Substitutions in an antibody Fv directed at a Linum cystatin domain-containing protein

The target was a cystatin domain-containing protein from Linum, possibly a single domain of it: MKAISFLITIATLSFFLSDATATGGWRPIENVNDEHVLEIAEFAVKTYSWQIGHSLELITVRRGVVQVVAGGKSYELVLTASPPHLDLEPVQYKAVVYENVFHVKKLVYFRPSYFTSSEATIKN

The starting binder was an antibody Fv with a heavy and a light chain: VH: EVQLQESGPSLVKPSQTLSLTCSVTGDSITSHSWNWIRKFPGNKLEYMGYINVLGFAYYNPSLESRISITRDTSKNQYYLQLNSVTTEDTATYFCARRTRRGGNEYWGQGTTLTVSS VL: QAVVTQESALTTSPGETVTLTCRSSTGAVATLGDANWVQEKPDHLFTGLIGGKLKRYPGVPARFSGSLIGDKAALTITGAQTEDEAIYFCALPYGDYLVFGGGTKLTVL

Here is the predicted structure of the unmutated complex.
Amino acid sequence: MKAISFLITIATLSFFLSDATATGGWRPIENVNDEHVLEIAEFAVKTYSWQIGHSLELITVRRGVVQVVAGGKSYELVLTASPPHLDLEPVQYKAVVYENVFHVKKLVYFRPSYFTSSEATIKN
Amino acid sequence: EVQLQESGPSLVKPSQTLSLTCSVTGDSITSHSWNWIRKFPGNKLEYMGYINVLGFAYYNPSLESRISITRDTSKNQYYLQLNSVTTEDTATYFCARRTRRGGNEYWGQGTTLTVSS
Amino acid sequence: QAVVTQESALTTSPGETVTLTCRSSTGAVATLGDANWVQEKPDHLFTGLIGGKLKRYPGVPARFSGSLIGDKAALTITGAQTEDEAIYFCALPYGDYLVFGGGTKLTVL
Repeated sequence: MKAISFLITIATLSFFLSDATATGGWRPIENVNDEHVLEIAEFAVKTYSWQIGHSLELITVRRGVVQVVAGGKSYELVLTASPPHLDLEPVQYKAVVYENVFHVKKLVYFRPSYFTSSEATIKN
Repeated sequence: EVQLQESGPSLVKPSQTLSLTCSVTGDSITSHSWNWIRKFPGNKLEYMGYINVLGFAYYNPSLESRISITRDTSKNQYYLQLNSVTTEDTATYFCARRTRRGGNEYWGQGTTLTVSS
Repeated sequence: QAVVTQESALTTSPGETVTLTCRSSTGAVATLGDANWVQEKPDHLFTGLIGGKLKRYPGVPARFSGSLIGDKAALTITGAQTEDEAIYFCALPYGDYLVFGGGTKLTVL
């Protein structure tokens, strides 16, 4: 369903990477301000900050999807972050986090996001 | 006008937990980030940490094992908890509004806390 | 381990221009981010002066300005006034936290 607004560009790497409709179980996250969703996003930003050797602070989660997978859940989030203590425009990222049934998290993907759908353009 | 008021005990015994409250008026606590800073005898300042608009706290590494910063949005207050205090934690404690640029814009008047047996 | 160093004391006169400096032990201040400047007057009266992008906070007199000079951050008071007698602290960003300098006692005679 949501692929209709996006398929025109096929510009987002996220749709090609997820194959979400083929695996069955991708669902939009209805409340991106849910405490657990924010914890997933914070984990992603802090893990990436560690990997690149400088600090980023999570600013907002714009949208996301979640899929039940073997042994846990996969979260794909579109979020914004910026360095703390600097007044820079937040940069948009796509983050993919796997969380197993014991709540152990792994950052699978974190990269600056291209605008890839009319939904993102409209909300921007 | 934004005003910050620190409150809490003036005396705590060694090994106990220090707990302080910052009450904020003139601003919503969810609209900004909020700092805790302390000033030791001898006029040395230490930045302790902050809580951001989403409720996540960030700490000075030297305190990370002992510190907790939390908030209660319904009371428009945020809190400092410092565990296992020693006499070296004797200081005047300040809350301050953190700007979008990480600065220390509005400060409370401070509350002096002594750690002594 | 980061140490932020300021002059311990400076003396100036009304109408004079004075510059306070702030240095990081880890390298040039520009590599860290924007210095923050605060003023302390008697009885723990702290007021923010200069924040990110070296901008004055609302209500701060225009005689205060922040800059970079070489590897250091600087606070310049152009046309110092007697009420500017105070202790001035800088703070430099190190990731998620700030480190304060030791403060500069400014005397205006």

Nothing described here was measured; every structure and outcome is a computed prediction. Residues are numbered sequentially along each chain, not by an antibody scheme.

The site combined a helix, a strand and neighboring loops. Heavy Phe56 rested on target Leu38, Glu39 and Glu42 in the helix, with heavy Tyr58 reaching target Glu42 and Lys46. On the strand, heavy Tyr50 and Asn52 hydrogen-bonded to target Glu57, and heavy Leu54 lay against target Leu58. Both chains met the target loop bearing His85 and Asp87. Each step was made on, and compared with, the best design so far, called the template.

In step 1, heavy Ser33 to Glu with light Leu98 to Ala was predicted to be highly damaging. The complex could not be modelled reliably. Alanine shortened a side chain that had packed against target His85, while glutamate put a negative charge near target Glu57. Either could have been responsible.

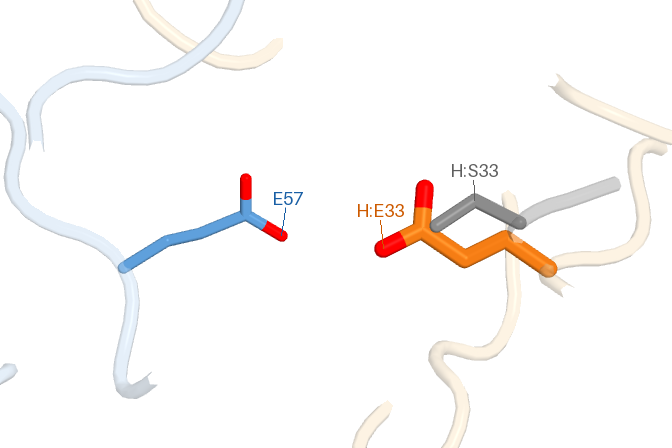
Heavy Ser33 to Glu beside target Glu57, with the old side chain gray, the new one orange and the target blue. Only one of the repeated predictions is pictured each time, with dashes for its possible hydrogen bonds; the text goes by what most predictions agree on, which may be fewer bonds.

Step 2, light Leu98 to Trp, was predicted to be neutral and was not kept. The indole lay against target His85 as leucine had, suggesting room for a larger hydrophobic group. Elsewhere, heavy Arg101 lost its salt bridge to target Asp87.

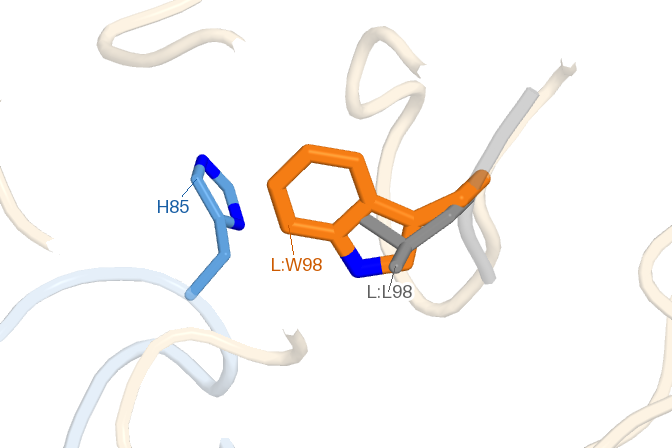
Light Leu98 to Trp beside target His85.

Heavy Phe56 to Asn, in step 3, gave a large predicted loss, and no dependable binding arrangement emerged. The phenyl ring in CDR-H2 had covered target Leu38, Glu39 and Glu42. A small polar amide probably could not replace its packing against the leucine and the aliphatic parts of the glutamates.

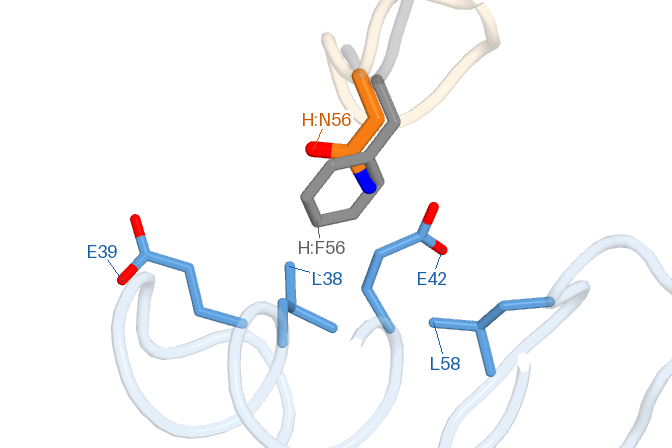
Heavy Phe56 to Asn, overlaid on the template's pose, with target Leu38, Glu39, Glu42 and Leu58.

Step 4 changed heavy Arg98 to Asp and scored level with the template, which stayed. The hydrogen bond to target His85 disappeared, heavy Arg101 left target Asp87, and light Pro93 stopped packing against the histidine. New contacts may have compensated: heavy Tyr47 and Tyr50 met that histidine, and heavy Arg100 formed a salt bridge with target Glu57.

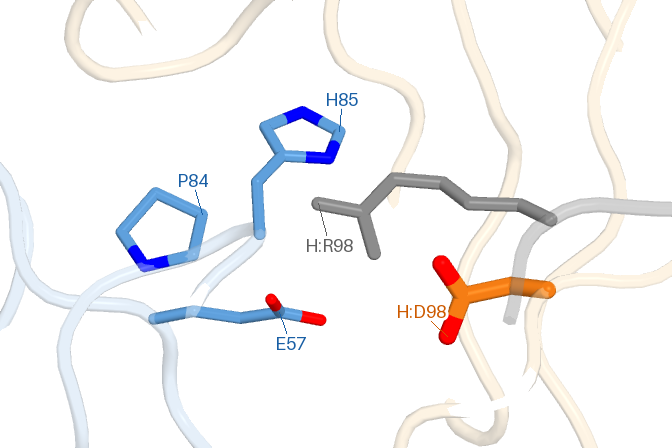
Heavy Arg98 to Asp with target Glu57, Pro84 and His85.

In step 5, light Tyr97 to Phe was predicted to be harmless but no improvement, and was set aside. A glancing contact with target His85 became a backbone hydrogen bond. The tyrosine hydroxyl appeared dispensable.

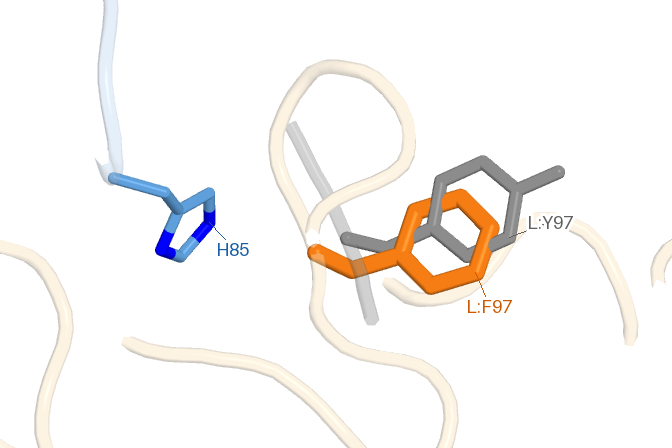
Light Tyr97 to Phe beside target His85.

Step 6 paired heavy Tyr58 to Asp with heavy Gly102 to Leu and scored far below the template, yielding no trustworthy model of the complex. The tyrosine had hydrogen-bonded to target Glu42 and leaned on target Lys46. Aspartate may have repelled the nearby glutamates, or leucine may have crowded target His85, which the glycine had only grazed.

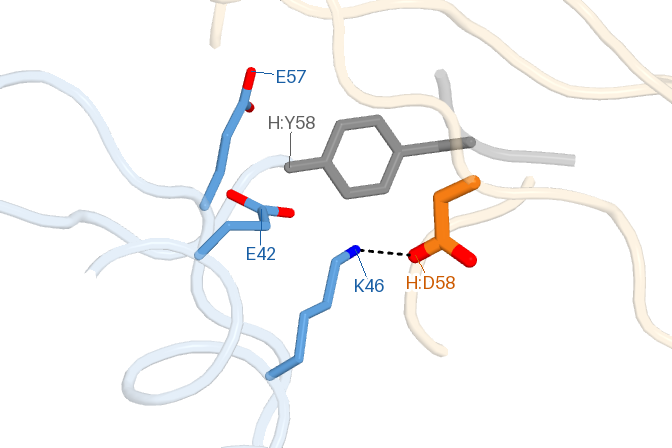
Heavy Tyr58 to Asp with target Glu42, Lys46 and Glu57.

In step 7, heavy Arg98 to Lys with heavy Arg101 to Asn was predicted to be beneficial, and the pair entered the template. The first arginine's hydrogen bond to target His85 and the second's salt bridge to target Asp87 gave way to marginal contacts. Heavy Arg100, however, gained a hydrogen bond to the backbone of target Leu88. CDR-H3 may have settled better as a whole, although neither substitution could be credited alone.

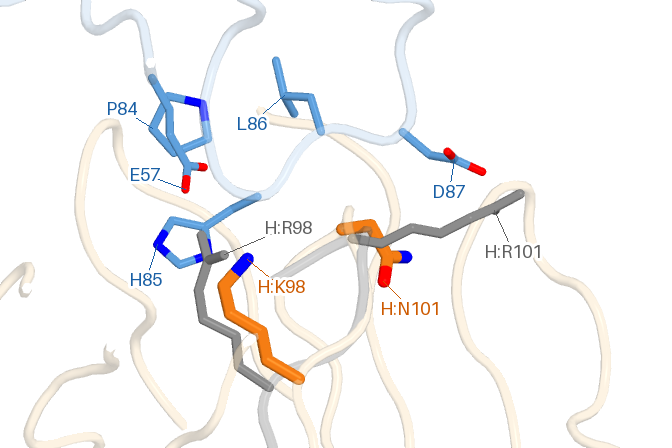
Heavy Arg98 to Lys and Arg101 to Asn with target Glu57, His85, Leu86 and Asp87.

Heavy Tyr50 to Gln and heavy Arg100 to Pro, combined in step 8, were predicted to be strongly deleterious. The Fv could no longer be placed with confidence. The tyrosine had hydrogen-bonded to target Glu57 and packed against it and target His85, while the arginine had bonded to target Ser82 and the Leu88 backbone. Loss of the ring, loss of those bonds and proline's constraint on the loop were all plausible causes.

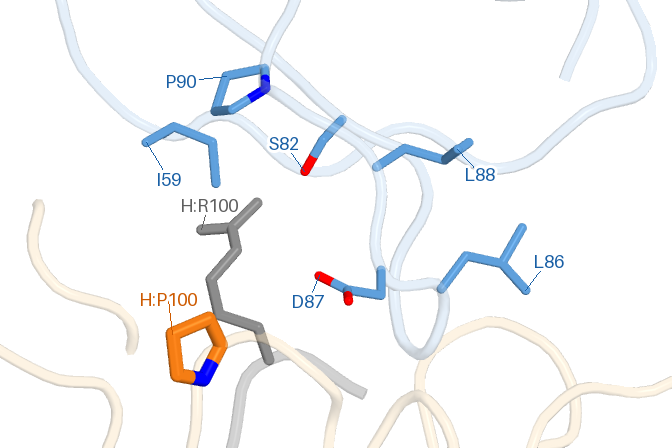
Heavy Arg100 to Pro with target Ser82, Leu86, Asp87 and Leu88.

Step 9, light Asp34 to Asn, brought a predicted gain and was carried forward. The aspartate had made no lasting contact, and the asparagine only brushed target His85. Since the two side chains are similar in size, the benefit probably came from removing a negative charge near the acidic target loop.

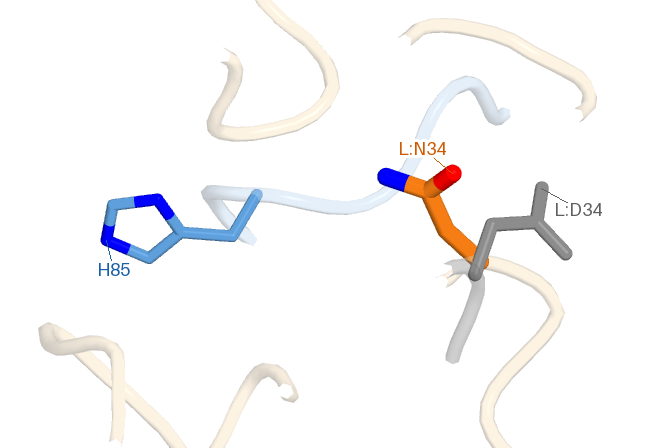
Light Asp34 to Asn beside target His85.

Step 10 combined heavy Leu54 to Ile, heavy Lys98 to His, light Gly52 to Ala and light Asp96 to Asn, and was predicted to be very harmful. Both heavy positions kept their packing, and light 52 remained peripheral. Light 96 lost its salt bridge to target Lys46 and its hydrogen bonds to target Ser55 and His85, while heavy Asn52 lost its bond to target Glu57. New light-chain contacts with target Leu86 and Asp87 did not make up the difference. Losing the carboxylate was the likeliest cause, but it was not tested alone.

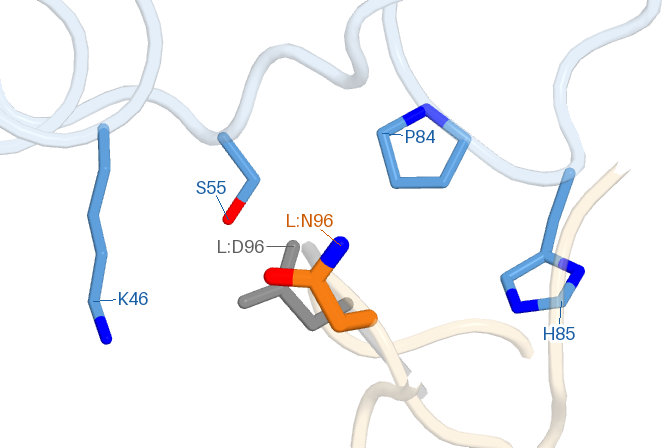
Light Asp96 to Asn with target Lys46, Ser55, Pro84 and His85.

In step 11, heavy Val53 to Thr was predicted to be neutral, leaving the template unchanged. Neither side chain engaged the target steadily, despite lying between two CDR-H2 residues that did.

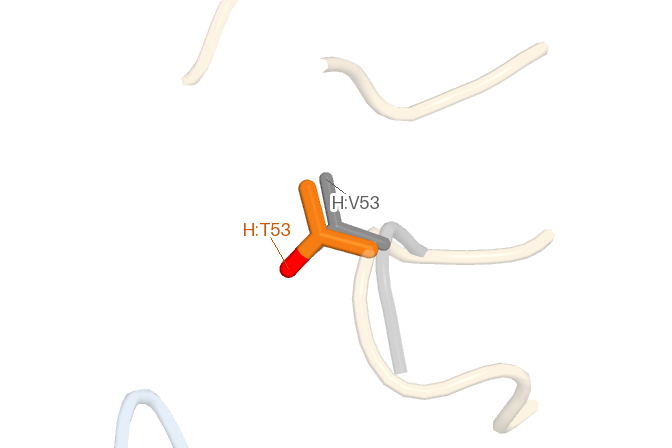
Heavy Val53 to Thr, with no target residue near enough to draw.

Step 12 joined heavy Val53 to Thr, heavy Asn101 to Arg, light Val29 to Ala and light Tyr57 to Phe. It scored above the template and replaced it. Of these positions only heavy 101 contacted the target, packing against target Asp87 before and after. Light Asn34 and Lys53 gained hydrogen bonds to that aspartate's backbone, and the asparagine also packed against target Leu86. Restoring a positive charge may have suited the acidic loop, but the arginine's contribution was not isolated.

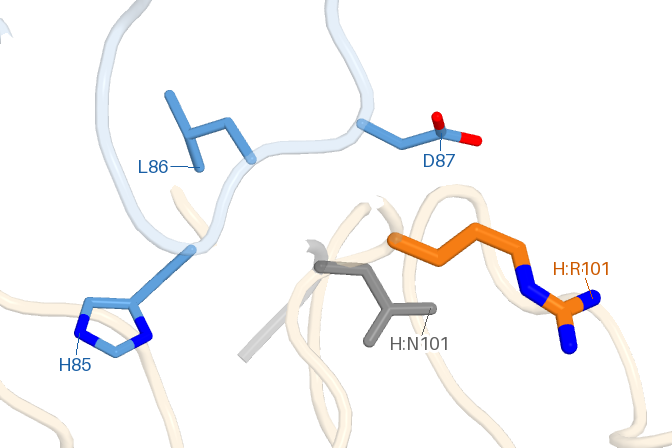
Heavy Asn101 to Arg with target His85, Leu86 and Asp87.

Heavy Ser33 to Gly, in step 13, was predicted to be tolerated without benefit and was not adopted. The serine had only skimmed target Glu57, so there was presumably little to lose.

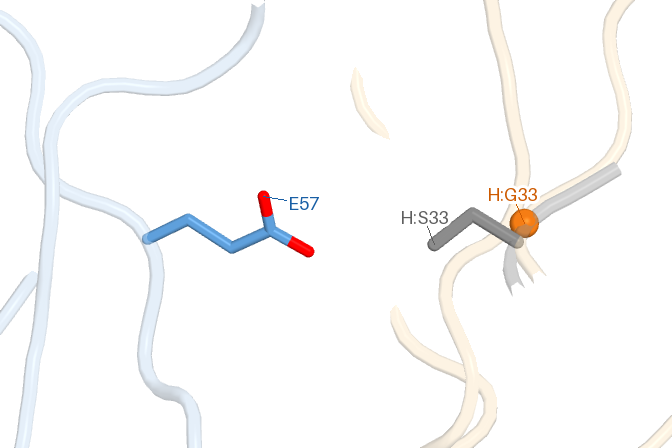
Heavy Ser33 to Gly beside target Glu57.

Step 14 coupled heavy Ser33 to Gly with light Pro93 to Asn, for a predicted loss. Proline had packed against target His85 and Leu86, which asparagine scarcely reached. Heavy Arg100 gained hydrogen bonds to the target backbone, and light Asn34 moved its bond from the backbone of target Asp87 to that of His85. Because the glycine alone had been neutral, the loss pointed to the proline, perhaps through its packing or its stiffening of CDR-L3.

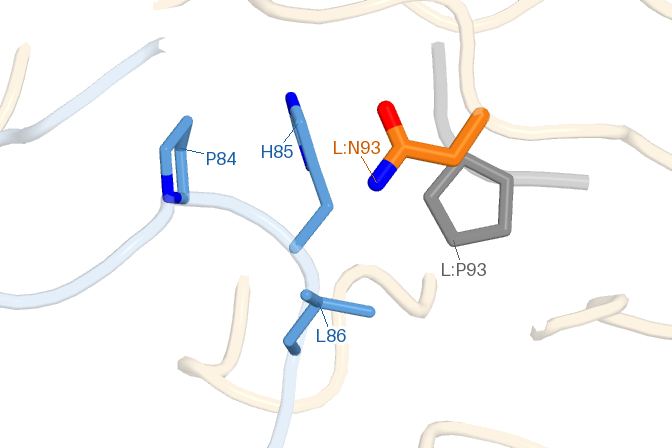
Light Pro93 to Asn with target Pro84, His85 and Leu86.

In step 15, heavy Ser33 to Gly, heavy Asn104 to Leu, light Ala29 to Val and light Thr31 to Ala together scored about even with the template and were not retained. None of the new residues held a target contact. Light Lys53 lost its bond to the backbone of target Asp87, and light Pro93 its packing against target His85, at no evident net cost.

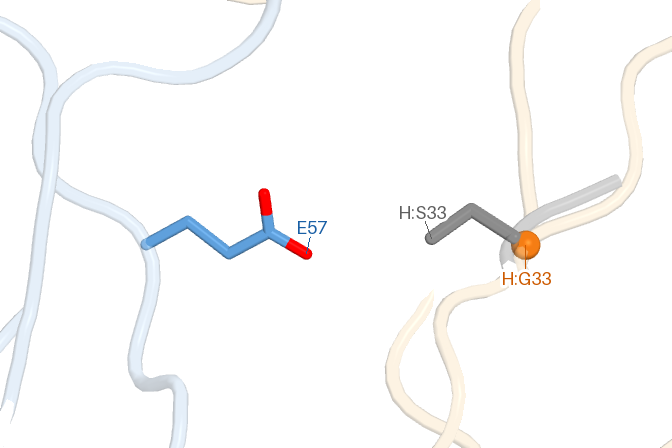
Heavy Ser33 to Gly, one substitution of this step, with target Glu57.

Step 16 combined heavy Ser33 to Gly, heavy Asn104 to Leu and light Gly33 to Asn. The set was predicted to be advantageous and joined the template. The contacts did not explain this, since none of the new residues engaged the target steadily. Light Asn33 could not take sole credit, because step 15 had also differed at light 29 and 31.

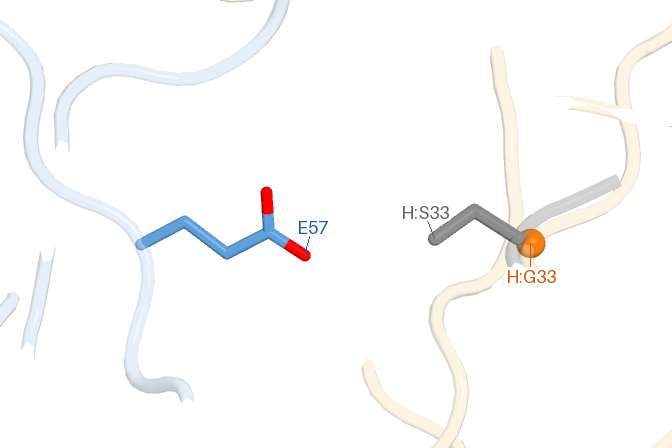
Heavy Ser33 to Gly in this combination, with target Glu57.

In step 17, heavy Tyr50 to Phe with heavy Tyr58 to Phe was predicted to be helpful, and both were kept. Their hydrogen bonds to target Glu57 and Glu42, respectively, vanished. Both rings still lay against target Glu57, and heavy Phe50 now met target Pro84 as well as His85. Ring packing seemed to matter more than the hydroxyls, whose bonds may not have repaid the cost of shedding water.

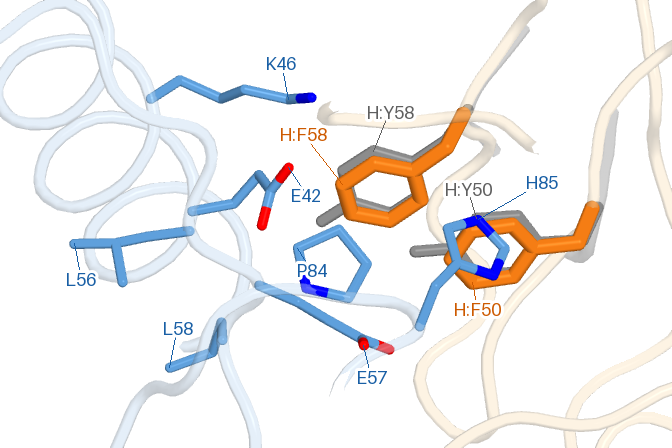
Heavy Tyr50 to Phe and Tyr58 to Phe with target Glu42, Lys46, Glu57, Pro84 and His85.

The design from step 17 was the best overall, scoring far above the start with a confidently predicted interface: VH: EVQLQESGPSLVKPSQTLSLTCSVTGDSITSHGWNWIRKFPGNKLEYMGFINTLGFAFYNPSLESRISITRDTSKNQYYLQLNSVTTEDTATYFCARKTRRGGLEYWGQGTTLTVSS VL: QAVVTQESALTTSPGETVTLTCRSSTGAAATLNNANWVQEKPDHLFTGLIGGKLKRFPGVPARFSGSLIGDKAALTITGAQTEDEAIYFCALPYGDYLVFGGGTKLTVL

It carried Gly33, Phe50, Thr53, Phe58, Lys98 and Leu104 as changes in the heavy chain, and Ala29, Asn33, Asn34 and Phe57 in the light chain. Heavy 101 had returned to its original arginine.

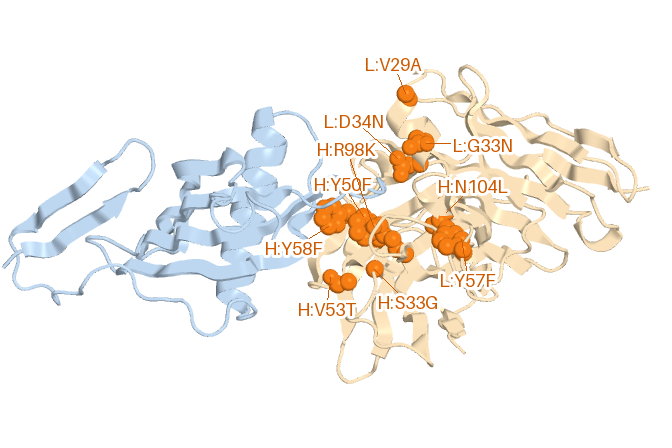
The final complex, with the target pale blue, the binder pale orange and side chains differing from the start as orange spheres.

Against the target's helix and strand, the predictions favored aromatic rings at heavy 50, 56 and 58, with phenylalanine sufficient at each. Heavy Asn52 supplied a hydrogen bond to target Glu57, and heavy Leu54 covered target Leu58. Around target His85, they favored packing from heavy Tyr47, Phe50 and Lys98, a proline at light 93 and a sizeable hydrophobic residue at light 98, with light Asp96 bonding to target Ser55 and His85.

Near target Asp87 and Glu89, the preferred surface was neutral or positive: an amide at light 34, lysines at light 53 and 55, and arginine at heavy 101, although asparagine also served there. The clearest thing to avoid was a small polar residue at heavy 56, followed by replacement of light Pro93. On the weaker evidence of combined substitutions, the predictions also disfavored acids at heavy 33 or 58, glutamine at heavy 50, proline at heavy 100, bulk at heavy 102, a shortened light 98 and an uncharged light 96.